# Reshaping a minibinder against TusD

The surface this binder covers combines an exposed β-strand edge, the helices on either side of it, and the target's C-terminal tail. The target is the sulfur transfer complex subunit TusD from Candidatus Lokiarchaeota, and the binder has 86 residues.

Target sequence: MKIGFAVMTEFLKYQQIYSLLKLIEAAKAKNHQITGIFFFGTGVLNIKKGAHLGKSTKNIPLELENLHDIPKYACQTWADNYAIFPEDTIQGLEITGLGELSNITKESDKMIFFGAHA

Starting binder: MSSKERLRELAREKPILFLLASPESARRAMKEVYGVDAPFQSLDASDPEDRARAVAALKRFLPDIVDDDELAEELVDDRIVNVPRN

In silico complex, binder last:
Amino acid sequence: MKIGFAVMTEFLKYQQIYSLLKLIEAAKAKNHQITGIFFFGTGVLNIKKGAHLGKSTKNIPLELENLHDIPKYACQTWADNYAIFPEDTIQGLEITGLGELSNITKESDKMIFFGAHA
Amino acid sequence: MSSKERLRELAREKPILFLLASPESARRAMKEVYGVDAPFQSLDASDPEDRARAVAALKRFLPDIVDDDELAEELVDDRIVNVPRN
């Protein structure tokens, strides 16, 4: 099965990223394909190189970077809003537009959005 | 065709599940990203009955990946799960 992910606003709490990482690991263990991860809204903050929230928090940008076999994209508009330029992002991350989210959605059998609380 | 128009067409055909999104947030995301109003069954995992349904819904959505209750419980813990009604 092919699964695509979108990561939206308010995903600054690293526990949601842990859910994404666990699901990716489970899918790969069952030989499923992850088509890509698209970050937009405040979700683009997850791919800023070197960011972390204290010693008890894992290095989330590094964990995402280590997913070398999964294409990773961030929305250009939201990266601009946060002054995140290509040199500020983890390796293997492409700053792009909704055309790439469209490609991920088309290639995927199912999509999962990690979004905002009420 | 623009990227938004293409996304709108794809969203009518592709199953999408929202984790951690309120019904309003999920509806807004669908409208703003995919350009469609879509109904969702909202399951609040902080409520025990909704939690059991959210676990079951996630296992039905990803049956070959989320095949036990422990993984499903971790994925829905303290979250709103919105599943497509269709």

All structures and binding verdicts here come from computation, not measurement. Each candidate is built on the baseline, the best design so far, and its mutations carry forward only if it becomes the new baseline.

## Leu20→Gly, Ala29→Thr and Asp64→Glu

The variant with Leu20→Gly, Ala29→Thr and Asp64→Glu is predicted to be beneficial and becomes the baseline. Gly20 gives up packing on target Gln16 and a backbone bond to His117. Thr29 keeps target Met8, adds Phe113 and hydrogen-bonds to the His117 backbone. The longer Glu64 reaches target Met1 and His32 and forms a salt bridge with Lys110. No mutation can be credited individually.

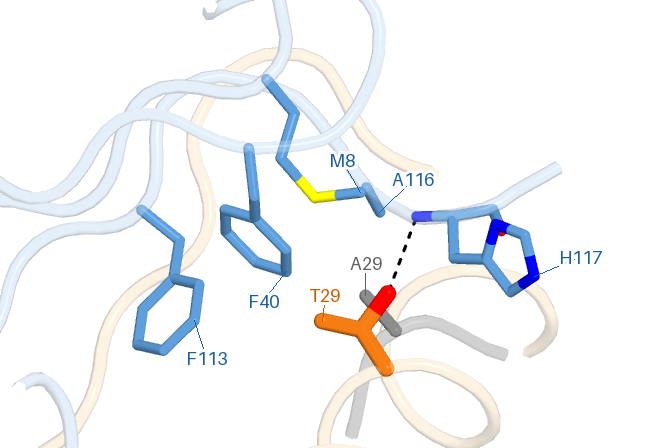
Ala29→Thr with target Met8, Phe40, Phe113, Ala116 and His117; the old side chain is gray, the new one orange and the target blue. These views use one predicted model apiece and draw its polar contacts as dashes; only those that persist from model to model count as bonds in the text.

## Leu17→Phe, Phe18→Trp and Leu19→Ala

With Leu17→Phe, Phe18→Trp and Leu19→Ala, predicted binding goes down. This binder strand keeps its backbone pairing with target Met111, Phe113 and Gly115. However, Trp18 loses target Ala116 and Ala19 loses Ile112 and Gln16, suggesting that pairing needs support from side chains.

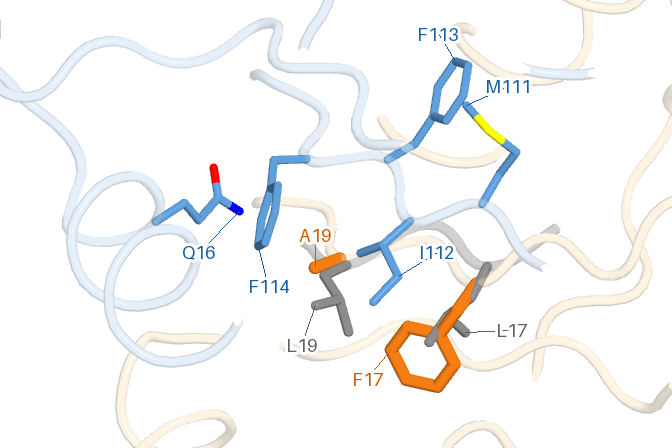
Leu19→Ala and Leu17→Phe with target Gln16 and Met111 through Phe114.

## Pro15→Gly, Phe18→Leu and Phe61→Glu

Introducing Pro15→Gly, Phe18→Leu and Phe61→Glu lowers predicted affinity. Flexible Gly15 loses proline's packing on target Lys110 and backbone bond to Met111, while Leu18 retains only Phe113. Glu61 trades packing on target Lys110 and Ile112 for a salt bridge to Lys110, which apparently cannot offset the combined losses.

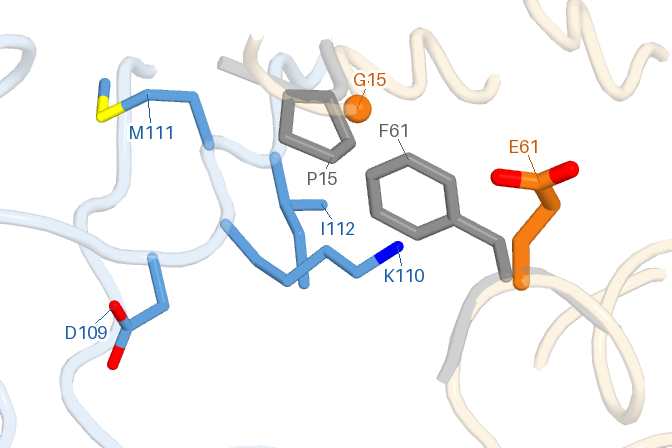
Phe61→Glu and Pro15→Gly with target Asp109 through Ile112.

## Arg6→Leu and Tyr34→Glu

Arg6→Leu with Tyr34→Glu appears to have little effect on computed binding, so the baseline stays. Leu6 removes a positive charge near target Lys106 and rests on Leu98. Glu34 abandons tyrosine's hydrogen bond to target Thr105 and its packing on Thr105 and Phe113. A gain and a loss may cancel.

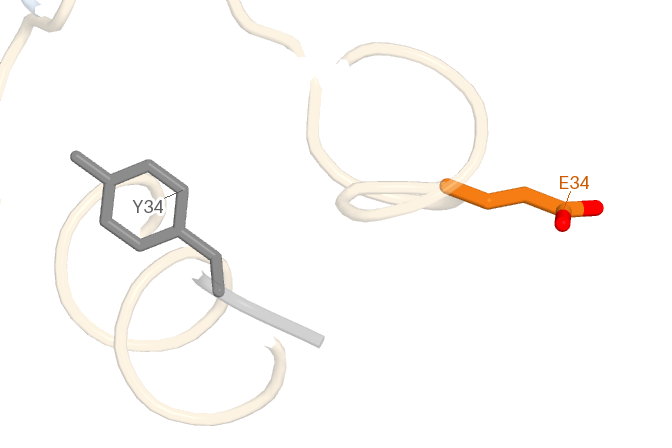
Tyr34→Glu, with the old binder overlaid on the new pose and no target residue near enough to draw.

## Lys14→Arg

Lys14→Arg leaves an about equally good binder in the model and is not kept. Both side chains donate hydrogen bonds to the backbone of target Lys106 and Ser108. Arginine adds one to Thr105 and shifts packing from Lys106 to Asp109, so either long cation seems adequate.

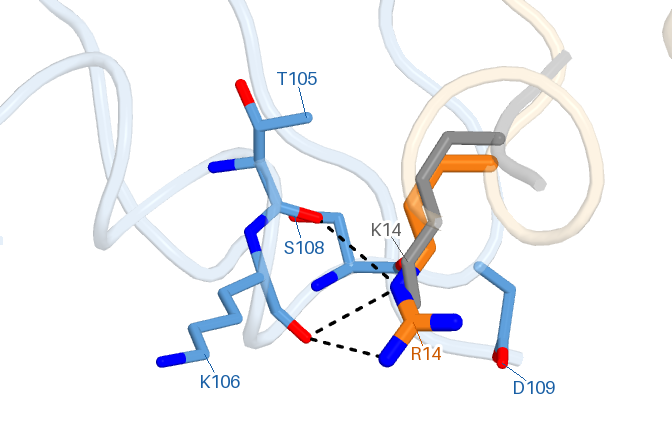
Lys14→Arg with target Thr105, Lys106, Ser108 and Asp109.

## Phe18→Tyr, Leu19→Gly and Ser25→Asp

The Phe18→Tyr, Leu19→Gly and Ser25→Asp variant is computed to be detrimental. Tyr18 exchanges target Ala116 for Gly115, and Asp25 settles against His117. Gly19 still pairs with the target strand but has no side chain to cover Ile112 and Phe114, a plausible cost.

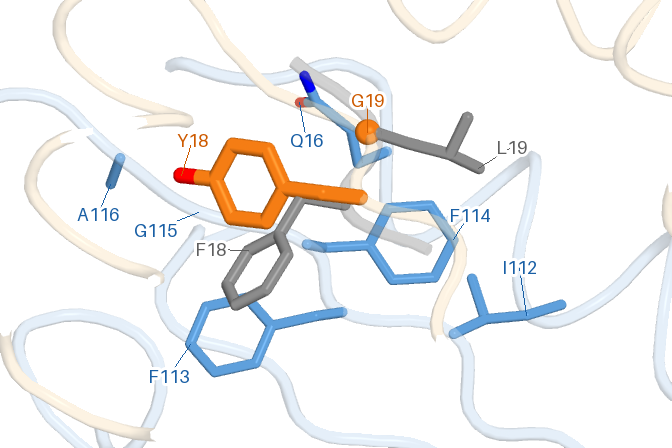
Leu19→Gly and Phe18→Tyr with target Gln16 and Ile112 through Ala116.

## Phe18→Tyr

With Phe18→Tyr alone, predicted binding goes up, giving a new baseline. The ring stays on target Phe113 and contacts Gly115 instead of Ala116, while binder Arg79 gains a hydrogen bond to target Ser19. The hydroxyl has no evident partner, so the cause is unclear. The previous setback now points to Gly19, Asp25 or both.

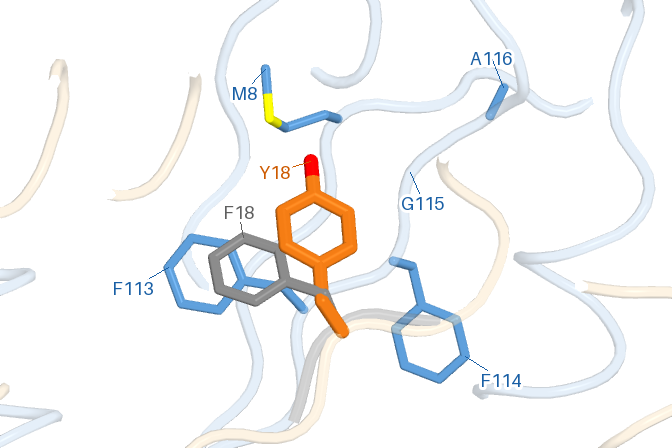
Phe18→Tyr with target Met8 and Phe113 through Ala116.

## Leu19→Ile

Introducing Leu19→Ile sharply lowers predicted affinity. Isoleucine keeps the strand pairing and the contact with target Phe114, and even adds Ile112, so local contacts do not explain the drop. With the alanine and glycine candidates, this suggests that leucine's particular shape matters.

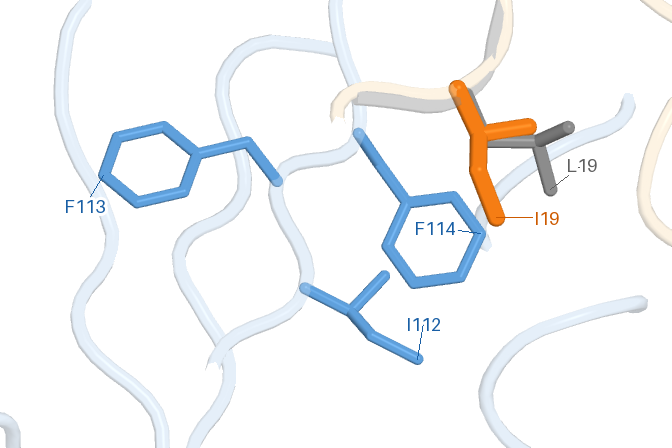
Leu19→Ile with target Ile112, Phe113 and Phe114.

## Phe61→Ala

Phe61→Ala appears to impair binding in the model. The backbone hydrogen bond to target Lys110 survives, but the ring's packing on Lys110 and Ile112 disappears, and binder Leu62 loses target Met1 and Ile3. The ring probably both covers nonpolar surface and positions its neighbor.

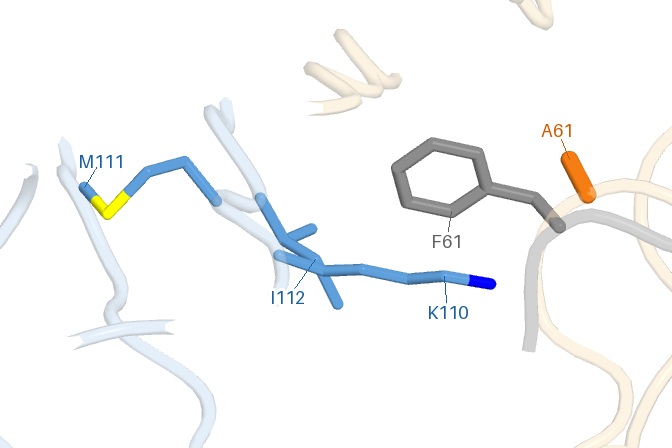
Phe61→Ala with target Lys110, Met111 and Ile112.

## Ile65→Val

Ile65→Val leaves predicted binding about as strong, and the baseline stands. Valine keeps target Ala26, Ala27 and His32 and exchanges Ile3 for Leu23. This largely nonpolar patch seems to accept either branched side chain.

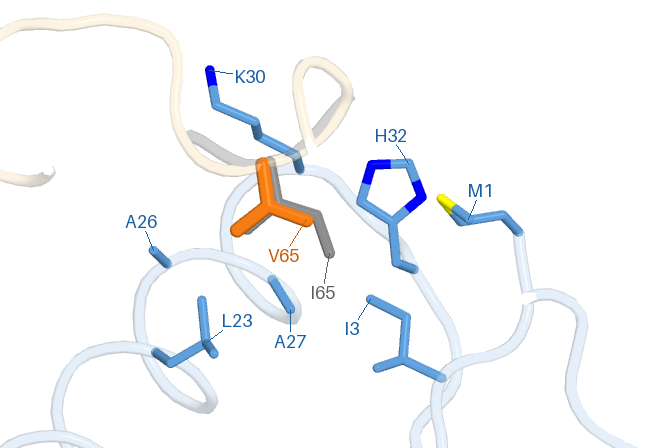
Ile65→Val with target Met1, Ile3, Leu23, Ala26, Ala27, Lys30 and His32.

## Leu7→Ile, Phe61→Trp and Ile65→Gln

The Leu7→Ile, Phe61→Trp and Ile65→Gln variant is predicted to be strongly detrimental. Ile7 withdraws from target Leu98 and Leu101, while Trp61 keeps phenylalanine's contacts. Polar Gln65 leaves target Ile3, Ala26 and Ala27, touching Lys30 and His32. Lost hydrophobic packing is a likely cause, though the blame cannot be divided.

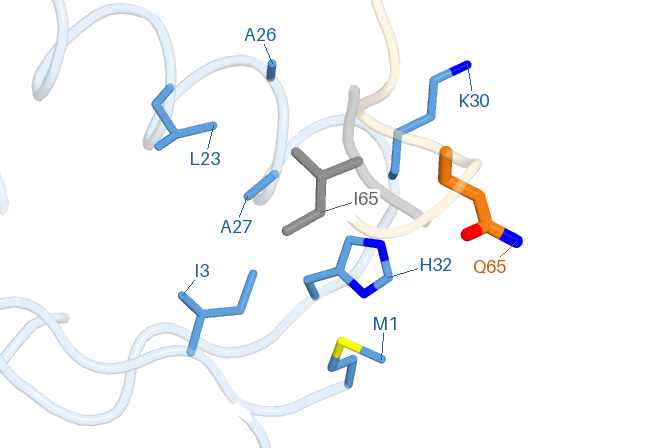
Ile65→Gln with target Met1, Ile3, Leu23, Ala26, Ala27, Lys30 and His32.

## Leu62→Phe

With Leu62→Phe, computed binding falls steeply. The ring still meets target Ile3, Leu23 and Ile112, trading Met1 for Lys110. So small a change in contacts hardly explains the result, but a rigid ring may fit this aliphatic pocket poorly.

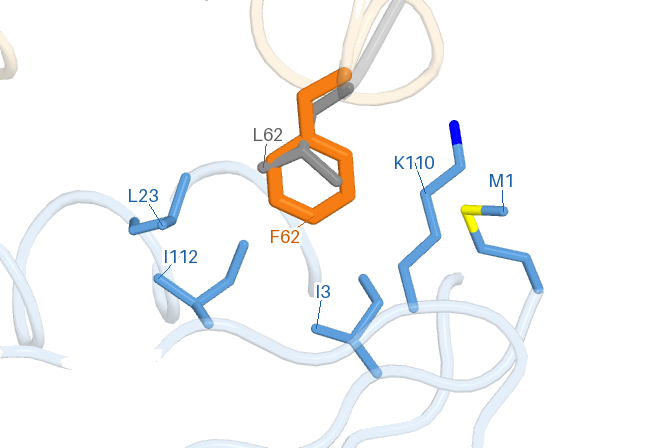
Leu62→Phe with target Met1, Ile3, Leu23, Lys110 and Ile112.

## Tyr18→Phe and Asp78→Leu

Introducing Tyr18→Phe and Asp78→Leu raises predicted affinity, and this becomes the baseline. Phe18 keeps target Phe113 but loses Gly115. Where Asp78 had no lasting contact, leucine nestles against target Gln15, Gln16, Ser19 and Phe114. This design differs from the earlier, lower-ranked Phe18 baseline only at position 78, so the gain likely comes from leucine filling that site.

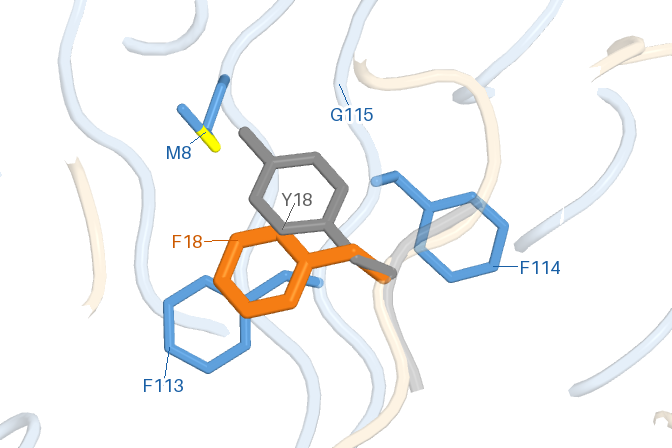
Tyr18→Phe with target Met8, Phe113, Phe114 and Gly115.

## Ala21→Lys and Ile80→Ala

Ala21→Lys with Ile80→Ala appears to impair modelled binding severely, and the binder shifts on the target. Lys21 loses alanine's packing and backbone bond with target Gly115, while Ala80 no longer reaches His117. Either added bulk at 21 or lost bulk at 80 could loosen the hold on the tail.

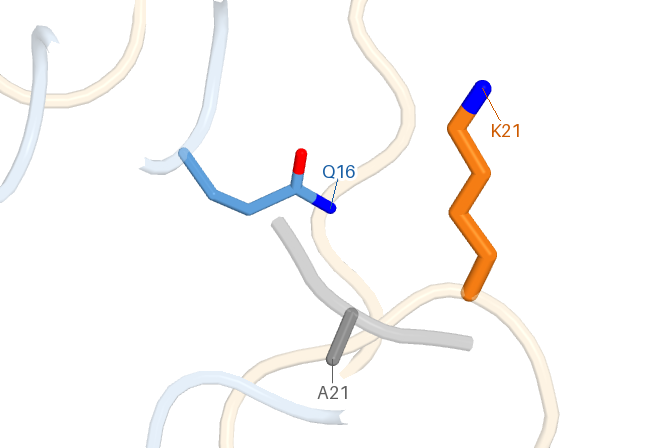
Ala21→Lys with target Gln16, the old binder overlaid on the new pose.

## Phe61→Ile and Leu62→Glu

Phe61→Ile and Leu62→Glu leave a much weaker binder by prediction. Ile61 only grazes target Lys110, losing the backbone bond and Ile112. Glu62 gives up target Met1, Ile3 and Leu23, as one might expect of a carboxylate facing a hydrophobic pocket.

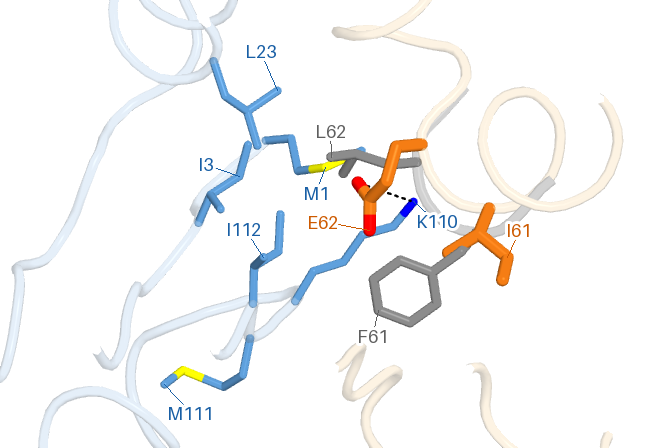
Leu62→Glu and Phe61→Ile with target Met1, Ile3, Leu23 and Lys110 through Ile112.

## Leu7→Glu, Pro15→Val and Tyr34→Arg

The Leu7→Glu, Pro15→Val and Tyr34→Arg variant is computed to be highly detrimental. Leu7 was already marginal at the interface, and Glu7 makes no stable contact. Val15 adds a backbone bond to target Asp109, while Arg34 loses Phe113 and the hydrogen bond to Thr105. Since an earlier candidate tolerated losing Tyr34, that loss alone is an unconvincing explanation.

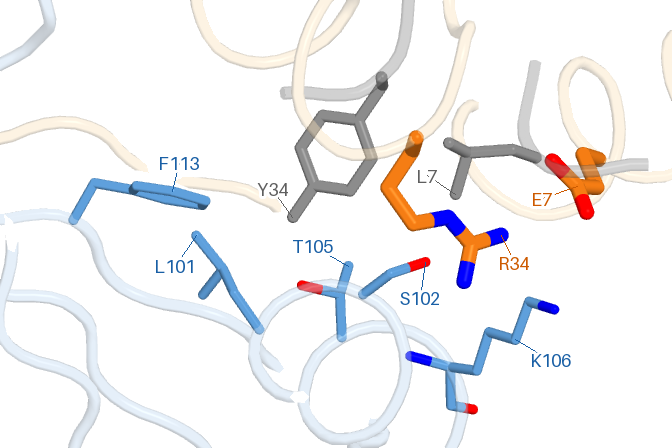
Tyr34→Arg and Leu7→Glu with target Leu101, Ser102, Thr105, Lys106 and Phe113.

## Leu10→Asn, Leu17→Ile and Arg79→Lys

With Leu10→Asn, Leu17→Ile and Arg79→Lys, predicted binding goes down. Asn10 loses target Thr105, and Lys79 drops arginine's packing and hydrogen bond with His117. Ile17 preserves strand pairing and adds target Ile112, apparently too little to compensate.

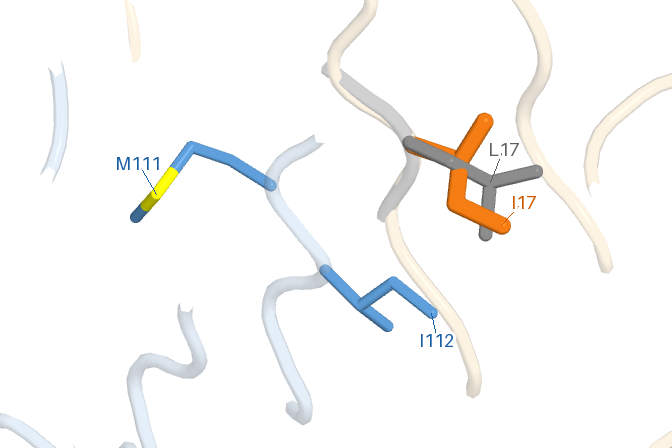
Leu17→Ile with target Met111 and Ile112.

## The resulting design

The best design comes from the Tyr18→Phe and Asp78→Leu candidate. It differs from the start by Leu20→Gly, Ala29→Thr, Asp64→Glu and Asp78→Leu, and is predicted to bind far better, with a confidently modelled interface.

Final binder: MSSKERLRELAREKPILFLGASPESARRTMKEVYGVDAPFQSLDASDPEDRARAVAALKRFLPEIVDDDELAEELVDLRIVNVPRN

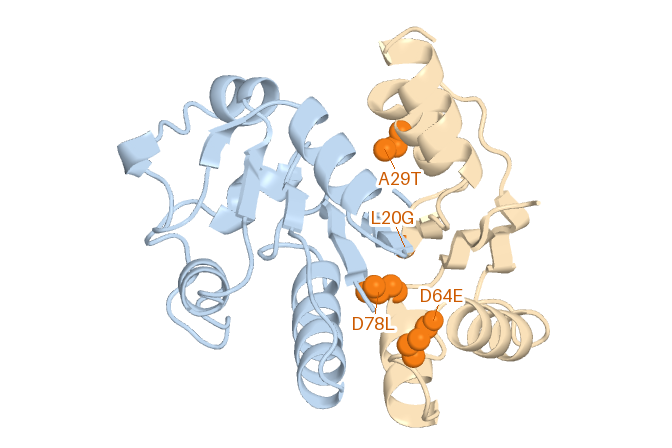
The final complex, target pale blue and binder pale orange, with side chains that differ from the start as orange spheres.

## What TusD wants from a binder

The predictions favor a binder strand, around positions 15 to 21, paired with target Met111, Phe113 and Gly115. They prefer phenylalanine or tyrosine at binder position 18 and leucine at 19, where even isoleucine is costly.

On one flank, they favor Phe61 over target Lys110 and Ile112, Leu62 in the pocket by Ile3 and Leu23, isoleucine or valine at 65, and Leu78 against Phe114. On the other, lysine or arginine at 14 serves the target backbone near Lys106. Gly20, Thr29 and Glu64 are supported only as a group.

The models argue against removing the ring at 61 or adding one at 62. Less certainly, because the mutations came in combinations, they disfavor polar residues at 62 and 65, glycine in the paired strand, and disturbing Ala21, Arg79 and Ile80 along the target's tail.